# Side-chain swaps in an antibody Fv against ribonuclease P protein

The target is the protein component of bacterial ribonuclease P: MQSRHRLTGSKRFSQIHVEGSSAANRLLVIRYLANGSDCSRFGFLVSKRIGNAVVRNRVKRRLREAVRLNPVKEGWDALFIARRGAETAGFQELKDATDNLLRRADLVDTRPQPTGPGQTVDQPASRDSTDVPTDGFA

The starting Fv, numbered sequentially along each chain: VH: EVQLVQSGAEVKKPGASVKVSCKASGYTFTDLYIHWVRQAPGQGLEWIGYINPDDGKTTYRRKFQGRVTMTADTSTSTVYMELSSLRSEDTAVYYCARLDDYNVALAYWGQGTLVTVSS VL: DVQVTQSPSSLSASVGDRVTITCRSSQSLLDLKSWARLSWYLHKPGKAPQLLIYEIIERASGVPDRFSGSGSGTDFTLTISSLQPEDFATYYCQQSIRGTFTFGQGTKVEIK

Here is the predicted structure of the unmutated complex.
């Protein structure tokens, strides 16, 4: 992920936590807020409950890659927060969870692609799976 | 260790103002919002508002809009809450509180400041 | 603004009892894109409030396993599976919608 798309700084994280919108699934939480600029930025939070520094850094790297693979709308700051289970999930599971939250947050850029014969406008992936949790669970 | 230390008890007459201080330590003062919450005798907790110490921007509960002012002094790591035009129903214990690092929950609280408004 | 209502206002219980407290939001947190912005606090006279549960189900540091949270949409529950002497207190739910915080009116848990 290019550095201009990396969200850093405790102050902005705090603002997103307080003022931003949120959604969740089994593996991840997203919190997001418009930033008023022409560039979107992403941060990744993995608490010590998830594992040691090696495990946490691996989860962060895999989430960064999953976000990088999406055509994301510009003008947003977003935090991805790892939930219990993210440390043992496969990359495809993490990518599916990431794609699900970006779509639900309306952060996927669906503009038509003007290039290449046989290519069509990318649609956000439709998730039919039962692994999309609601606001509450026990 | 995160600590929030408040100023001492106040006794005021109706119509006066009170200014309560909250000194923060154990973290970077400008990184996190400070909230104010009160509890009147026999009543529940009531959120008043918050301040972002980095830029001084505030949000107040509608009930308090126009009577409350929150400020921050970064040189002393201190937040102030001033409540004006005091009434007897403003008698309460006033708390400052800070969010947890990772979520939207008030994890750290000051010891409370009793403000008594009596005629 | 979105309101939260707790029930019951008070209850009497004995040590060892299972206690359930509910919190109802006037609007669904899913509809307000405010998922997981519900917390529970314990408050004893003369002491500052103590965070128990955040994000509906997550126990704060040092909070015993007997405390649990659940719920979705508009209805949320705090459960104490086996009440201990130190658990007699007033309990508050709290929600956050786009930076606005709202407490329930509280539930006083008294010794029977």
């Amino acid at each position: 992920m290019q550095s201009r798309h990396r969200l850093t700084g405790s102050k902005r994280f705090s603002q997103i936590h307080v003022e931003g919108s949120s959604a969740a699934n089994r593996l991840l939480v997203i919190r997001y807020l418009a930033n008023g600029s022409d560039c979107s930025r992403f941060g990744f939070l993995v608490s010590k409950r998830i594992g040691n520094a090696v495990v946490r850094n691996r989860v962060k790297r895999r989430l960064r890659e999953a976000v990088r693979l999406n055509p994301v709308k510009e003008g947003w700051d977003a935090l991805f927060i790892a939930r219990r289970g993210a440390e043992t999930a496969g990359f495809q599971e993490l990518k599916d969870a990431t794609d699900n939250l970006l779509r639900r947050a309306d952060l996927v850029d669906t503009r038509p692609q003007p290039t290449g014969p046989g290519q069509t406008v990318d649609q956000p992936a439709s998730r039919d799976s039962t692994d999309v949790p609601t606001d509450g669970f026990a | 260790e995160v600590q929030l230390v408040q100023s001492g008890a106040e006794v005021k007459k109706p119509g006066a103002s009170v200014k309560v201080s909250c000194k923060a330590s154990g973290y970077t003062f400008t990184d996190l919002y400070i909230h104010w919450v009160r509890q009147a005798p026999g009543q529940g907790l009531e959120w008043i508002g918050y301040i972002n110490p980095d830029d001084g921007k505030t949000t107040y509960r509608r009930k308090f809009q126009g009577r409350v002012t929150m400020t921050a002094d970064t040189s002393t790591s201190t937040v102030y809450m001033e409540l004006s035009s005091l009434r007897s129903e403003d008698t309460a214990v006033y708390y400052c509180a800070r969010l947890d690092d990772y979520n939207v929950a008030l994890a750290y609280w000051g010891q409370g400041t009793l403000v008594t408004v009596s005629s | 603004d979105v309101q939260v209502t707790q029930s019951p206002s008070s209850l009497s219980a004995s040590v060892g009892d299972r206690v359930t407290i509910t919190c109802r939001s006037s609007q669904s947190l899913l509809d307000l894109k405010s998922w997981a912005r519900l917390s529970w606090y314990l408050h004893k006279p003369g002491k500052a409030p103590q965070l128990l549960i955040y994000e509906i189900i997550e126990r704060a540091s040092g909070v015993p396993d007997r405390f649990s949270g659940s719920g979705s949409g508009t209805d949320f529950t705090l459960t104490i599976s086996s009440l201990q002497p130190e658990d007699f207190a007033t309990y508050y739910c709290q929600q956050s919608i786009r930076g606005t915080f709202t407490f329930g009116q509280g539930t006083k848990v008294e010794i029977k």

All structures and binding effects here are computed, and none has been tested at the bench.

## Trial 1

Q: The starting design is our first reference. VH T30 only grazes target K11. What does VH T30Y do?

A: The predicted effect is strongly negative, and T30 stays. No reliable pose emerges, so we can only suspect that the ring is too bulky here.

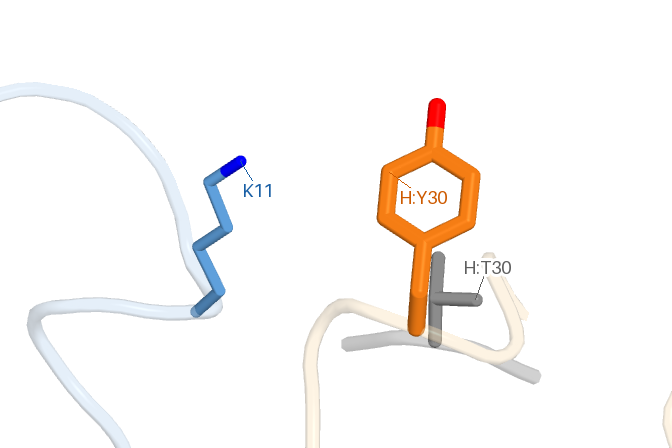
VH T30Y near target K11, with the old side chain gray, the new one orange and the target blue. Throughout, dashed lines are the polar contacts of just the one model drawn; a bond that most other predictions lack is treated as absent in the text.

## Trial 2

Q: VL R37 hydrogen-bonds to the backbone of target H17 and G20, close to the like charge of target R31. VL I56 brushes target D135. What about VL R37K+I56E?

A: The pair has a negative predicted effect and is dropped. Without a trustworthy pose or separate tests, neither swap can take the blame.

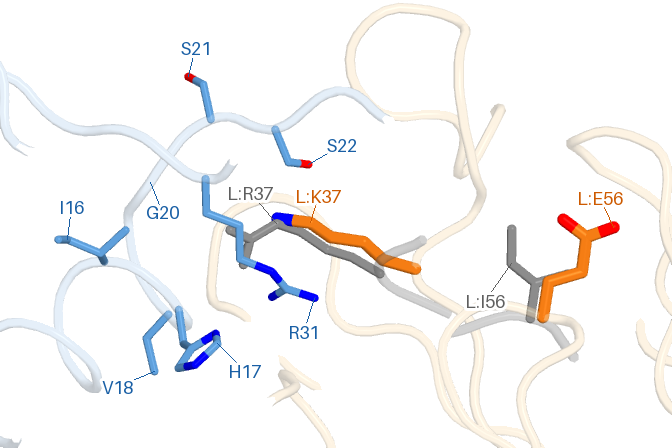
VL R37K+I56E, with target H17, G20 and R31.

## Trial 3

Q: VH V104, in CDR-H3, rests against target H17. How does VH V104S fare?

A: The predicted effect is positive, making this the reference. Serine hydrogen-bonds to target R31, while VL W35 gains a backbone bond to target S22 and VL R37 settles against target R31. A polar group probably suits the neighboring arginine better than valine's methyls do.

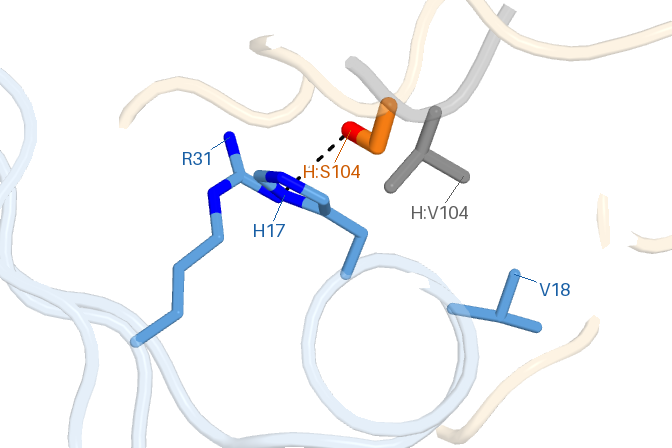
VH V104S beside target H17, V18 and R31.

## Trial 4

Q: VH Y33 lies across target S14, Q15 and V18 and hydrogen-bonds to E19. What follows from VH Y33R?

A: A large negative effect is predicted, so tyrosine remains. The complex cannot be modeled confidently. Arginine could in principle pair with target E19, but probably cannot replace the ring's fit against this helix.

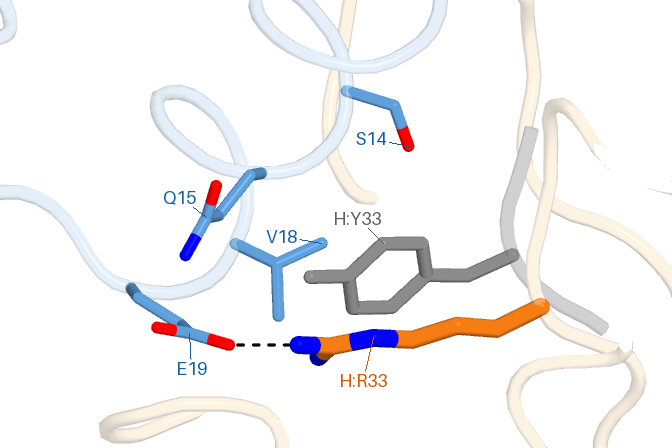
VH Y33R with target S14, Q15, V18 and E19.

## Trial 5

Q: VL W35, in CDR-L1, touches target A23, A24 and F137 and hydrogen-bonds through its backbone to S22. What happens with VL W35E?

A: The predicted effect is strongly positive, and the swap joins the reference. Glutamate keeps the contacts with target S22 and A23 and adds a salt bridge to R104. The gain could reflect either that charge pair or relief from a bulky ring.

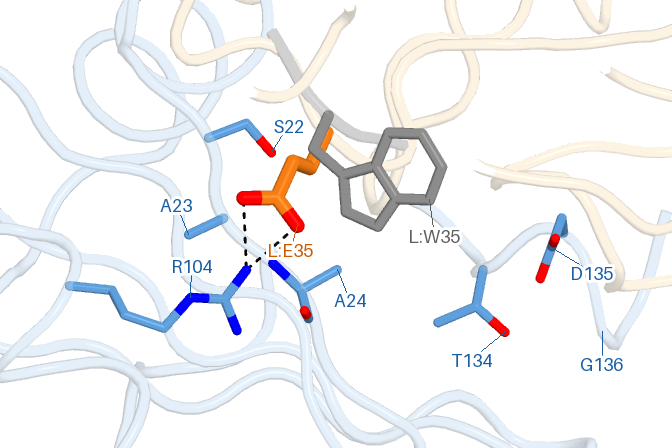
VL W35E near target S22, A23, A24 and R104.

## Trial 6

Q: VH R98, at the base of CDR-H3, has no lasting contact with the target. Does VH R98Y matter?

A: Yes, the predicted effect is negative, and arginine stays. Tyrosine makes no stable contact either, though VH Y33 gains packing against target E19, and VL R98 against target S21. These contacts do not explain the loss.

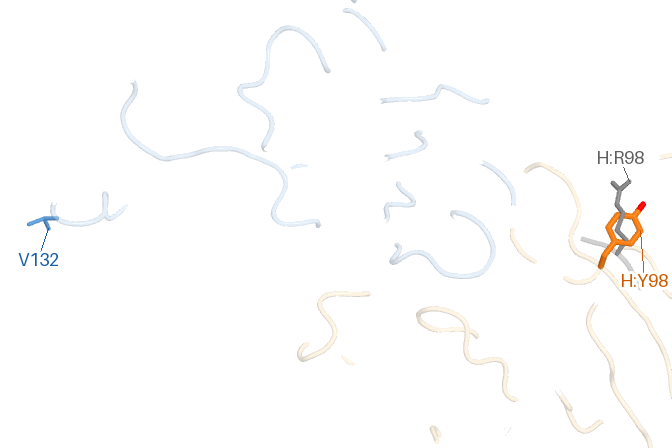
VH R98Y with target V132.

## Trial 7

Q: VH Y50 leans on target V18. What happens when VH Y50F removes its hydroxyl?

A: The predicted effect is neutral, leaving the reference in place. Phenylalanine meets the same valine, suggesting that the ring supplies the useful contact.

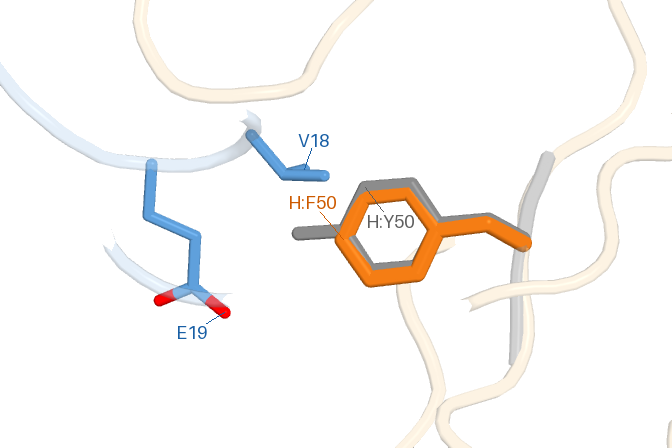
VH Y50F beside target V18 and E19.

## Trial 8

Q: VL I57, in CDR-L2, sits against target R83. What comes of VL I57L?

A: The prediction hardly moves, and isoleucine stays. Leucine preserves the contact, and VL R37 gains a hydrogen bond to target I16's backbone. Either branching pattern seems to fit.

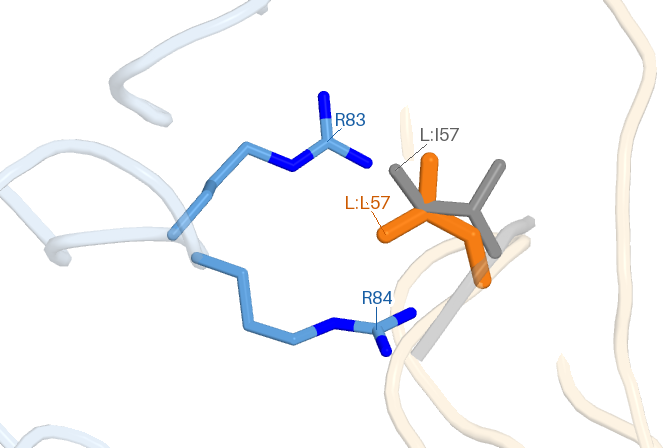
VL I57L near target R83 and R84.

## Trial 9

Q: VH L32 just reaches target S14. VL R37 bonds to the backbone of target H17 and G20 and presses against S22 and R31. What does VH L32Y + VL R37G bring?

A: A positive predicted effect carries both into the reference. Tyrosine rests on target S14, while glycine only skims S22. New contacts also join VH D31, L99 and Y102 to target K11, H17 and F137, respectively. Fuller packing or less repulsion between arginines may outweigh the lost hydrogen bonds, but neither swap is tested alone.

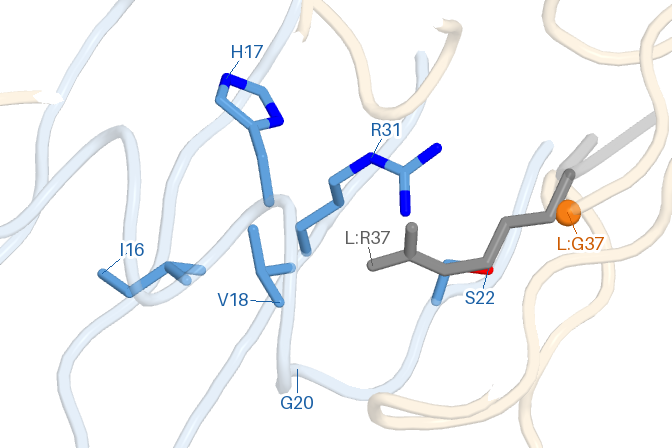
VL R37G with target H17, G20, S22 and R31.

## Trial 10

Q: The ring of VH Y50, in CDR-H2, still covers target V18. How about VH Y50P?

A: Here the predicted effect is negative, so tyrosine stays. Proline has no steady hold on the target, VH D31 loses its backbone bond to target S14, and VH Y102 leaves target F137. Losing the ring likely matters, and proline may also distort the backbone.

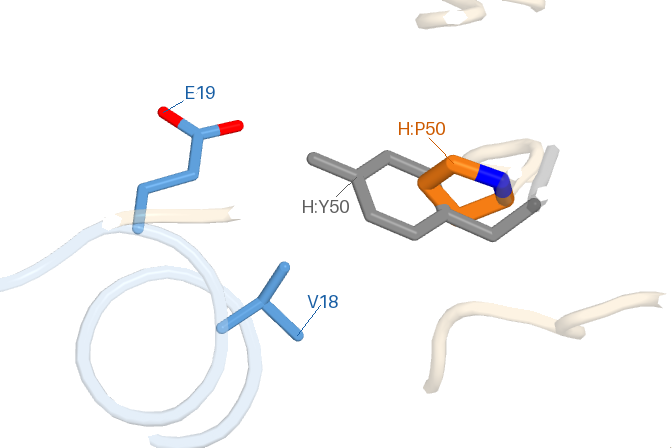
VH Y50P beside target V18 and E19.

## Trial 11

Q: VL E35 contacts target S22, A23 and A24 and forms a salt bridge with R104. What does VL E35S change?

A: The predicted effect is negligible, and glutamate is retained. Serine keeps only the backbone hydrogen bonds to target S22. The gain in trial 5 therefore probably owes more to removing tryptophan than to adding a salt bridge.

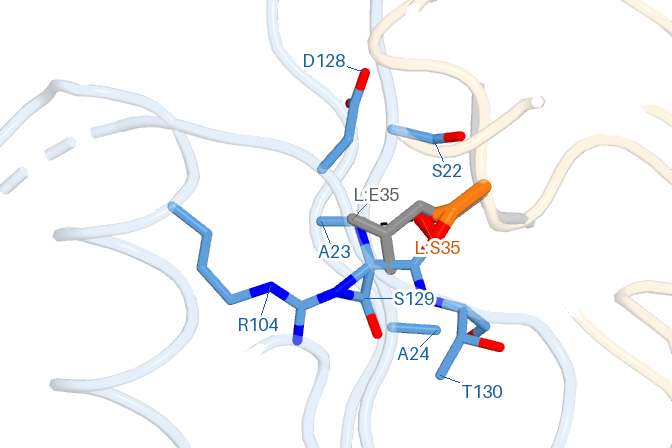
VL E35S near target S22, A23, A24 and R104.

## Trial 12

Q: VH D54, in CDR-H2, lies against target K11 and pairs with its charge. Where does VH D54S land?

A: Level with the reference in the prediction, so aspartate stays. Serine still touches the lysine, without the salt bridge. Such a bridge may add little when water competes for both charges.

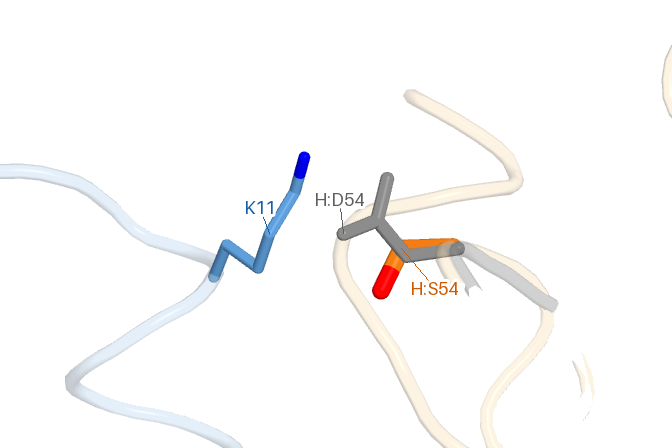
VH D54S beside target K11.

## Trial 13

Q: VH T30 grazes target K11, and VL R59 sits near the like-charged target R84. What results from VH T30E + VL R59M?

A: The predicted effect is neutral, and neither is kept. Glutamate scarcely reaches the lysine, while methionine removes the like-charge pairing but finds no lasting contact. Charge may matter little at these sites, unless opposing effects cancel.

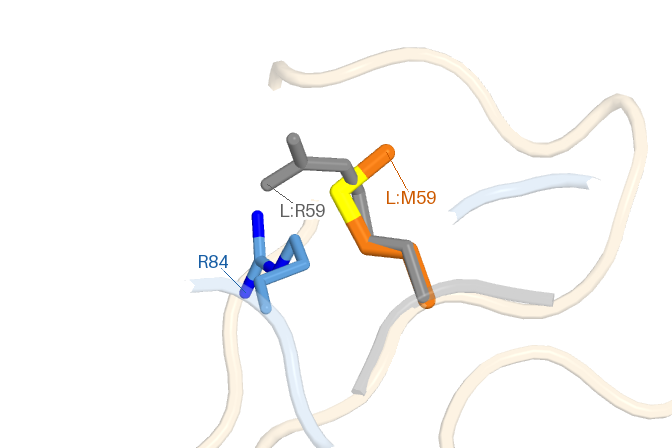
VL R59M near target R84.

## Trial 14

Q: VH Y32 rests on target S14, while VH S104 touches target H17 and hydrogen-bonds to R31. How does VH Y32F+S104N compare?

A: No appreciable effect is predicted, and the reference holds. Phenylalanine keeps the contact with target S14. Asparagine touches and hydrogen-bonds to both target R31 and H17, bonding to the latter's backbone. This fits a preference for small polar residues here.

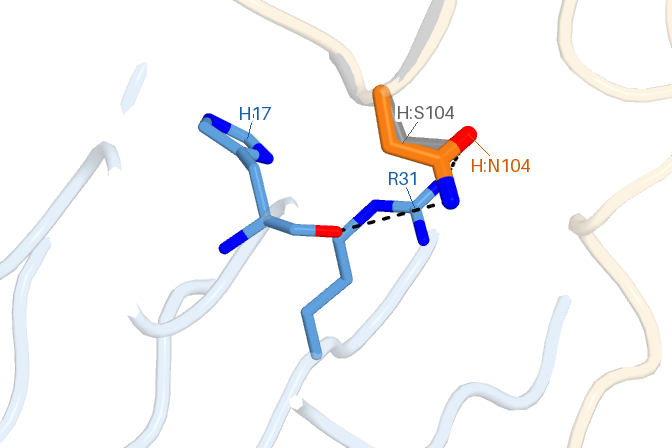
VH S104N with target H17 and R31.

## Trial 15

Q: VH D54 still forms its salt bridge with target K11. What about the longer, uncharged side chain of VH D54Q?

A: Its predicted effect is neutral, so it is not adopted. Glutamine lies against the lysine, and VH Y32 gains contact with target S10. As with serine, the charge appears dispensable.

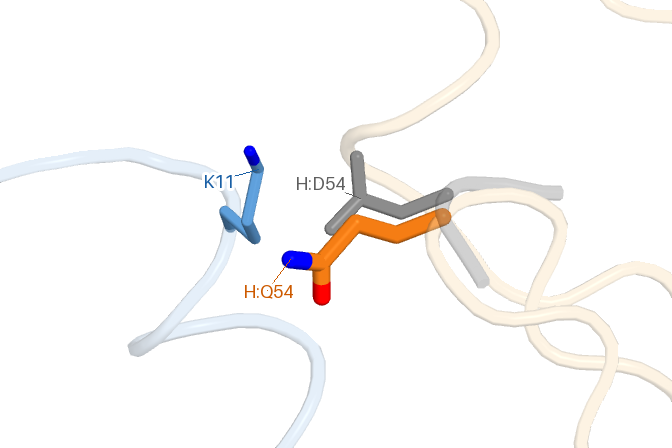
VH D54Q beside target K11.

## Trial 16

Q: VH Y32, in CDR-H1, meets target S14. What does VH Y32F do alone?

A: The prediction is essentially unchanged, and tyrosine remains. The ring keeps its contact, so the hydroxyl seems unnecessary.

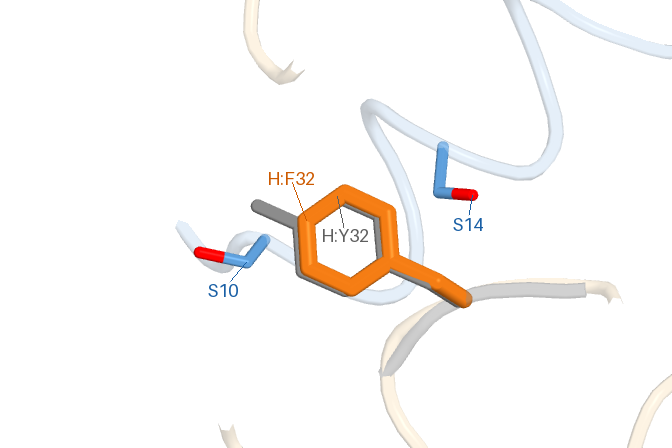
VH Y32F near target S10 and S14.

## Trial 17

Q: VL S34 brushes target S22, and VL R98, in CDR-L3, lies against target S21. What follows from VL S34D+R98K?

A: The predicted effect is negative, and both are dropped. Aspartate gains a hydrogen bond to target S22 and a salt bridge to R31, while lysine only skims target V18 through S21. Lost packing or the cost of burying a charge might outweigh the new bonds, but the two swaps cannot be separated.

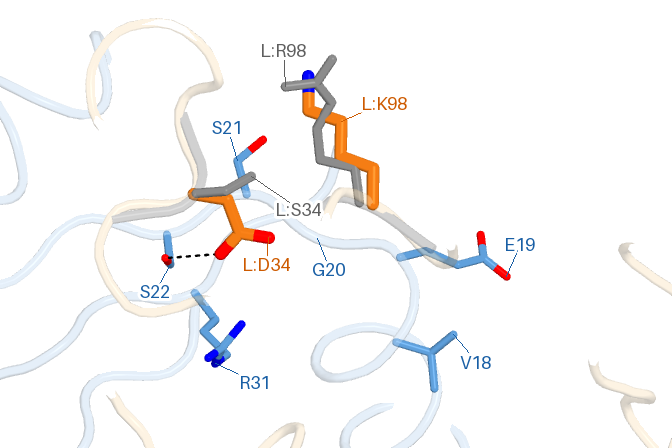
VL S34D+R98K with target V18 through S22 and R31.

## What the target wants

The best design carries VH L32Y+V104S and VL W35E+R37G, with a strongly positive predicted effect relative to the start.

Its sequence: VH: EVQLVQSGAEVKKPGASVKVSCKASGYTFTDYYIHWVRQAPGQGLEWIGYINPDDGKTTYRRKFQGRVTMTADTSTSTVYMELSSLRSEDTAVYYCARLDDYNSALAYWGQGTLVTVSS VL: DVQVTQSPSSLSASVGDRVTITCRSSQSLLDLKSEAGLSWYLHKPGKAPQLLIYEIIERASGVPDRFSGSGSGTDFTLTISSLQPEDFATYYCQQSIRGTFTFGQGTKVEIK

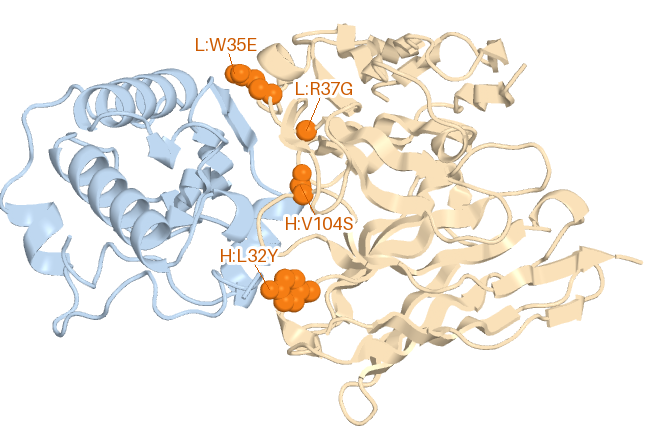
The final complex, with the target pale blue, the binder pale orange and side chains that differ from the start as orange spheres.

Along the target helix from S10 to E19, the predictions favor aromatic rings: tyrosine at VH 33, and tyrosine or phenylalanine at VH 32 and 50. Beside target H17 and R31, they favor a small hydrogen-bonding residue at VH 104. Glycine at VL 37 is favored together with VH Y32, though its own share is unknown.

At the target strand around S22, backbone hydrogen bonds persist across the VL 35 variants, and glutamate or serine is preferred to tryptophan. Salt bridges from VL 35 and VH 54 look optional. So does packing of VH Y102 against the target's tail, which fades in several neutral variants. VL E58 pairs with target R49, R83 and R84 in the model, but no swap tests its worth.

The predictions argue against tyrosine at VH 30 or 98, arginine at VH 33, proline at VH 50, and the pairs VL R37K+I56E and VL S34D+R98K. Although this surface is rich in arginine, they favor side chains that fit its shape more consistently than ones that simply add an opposite charge.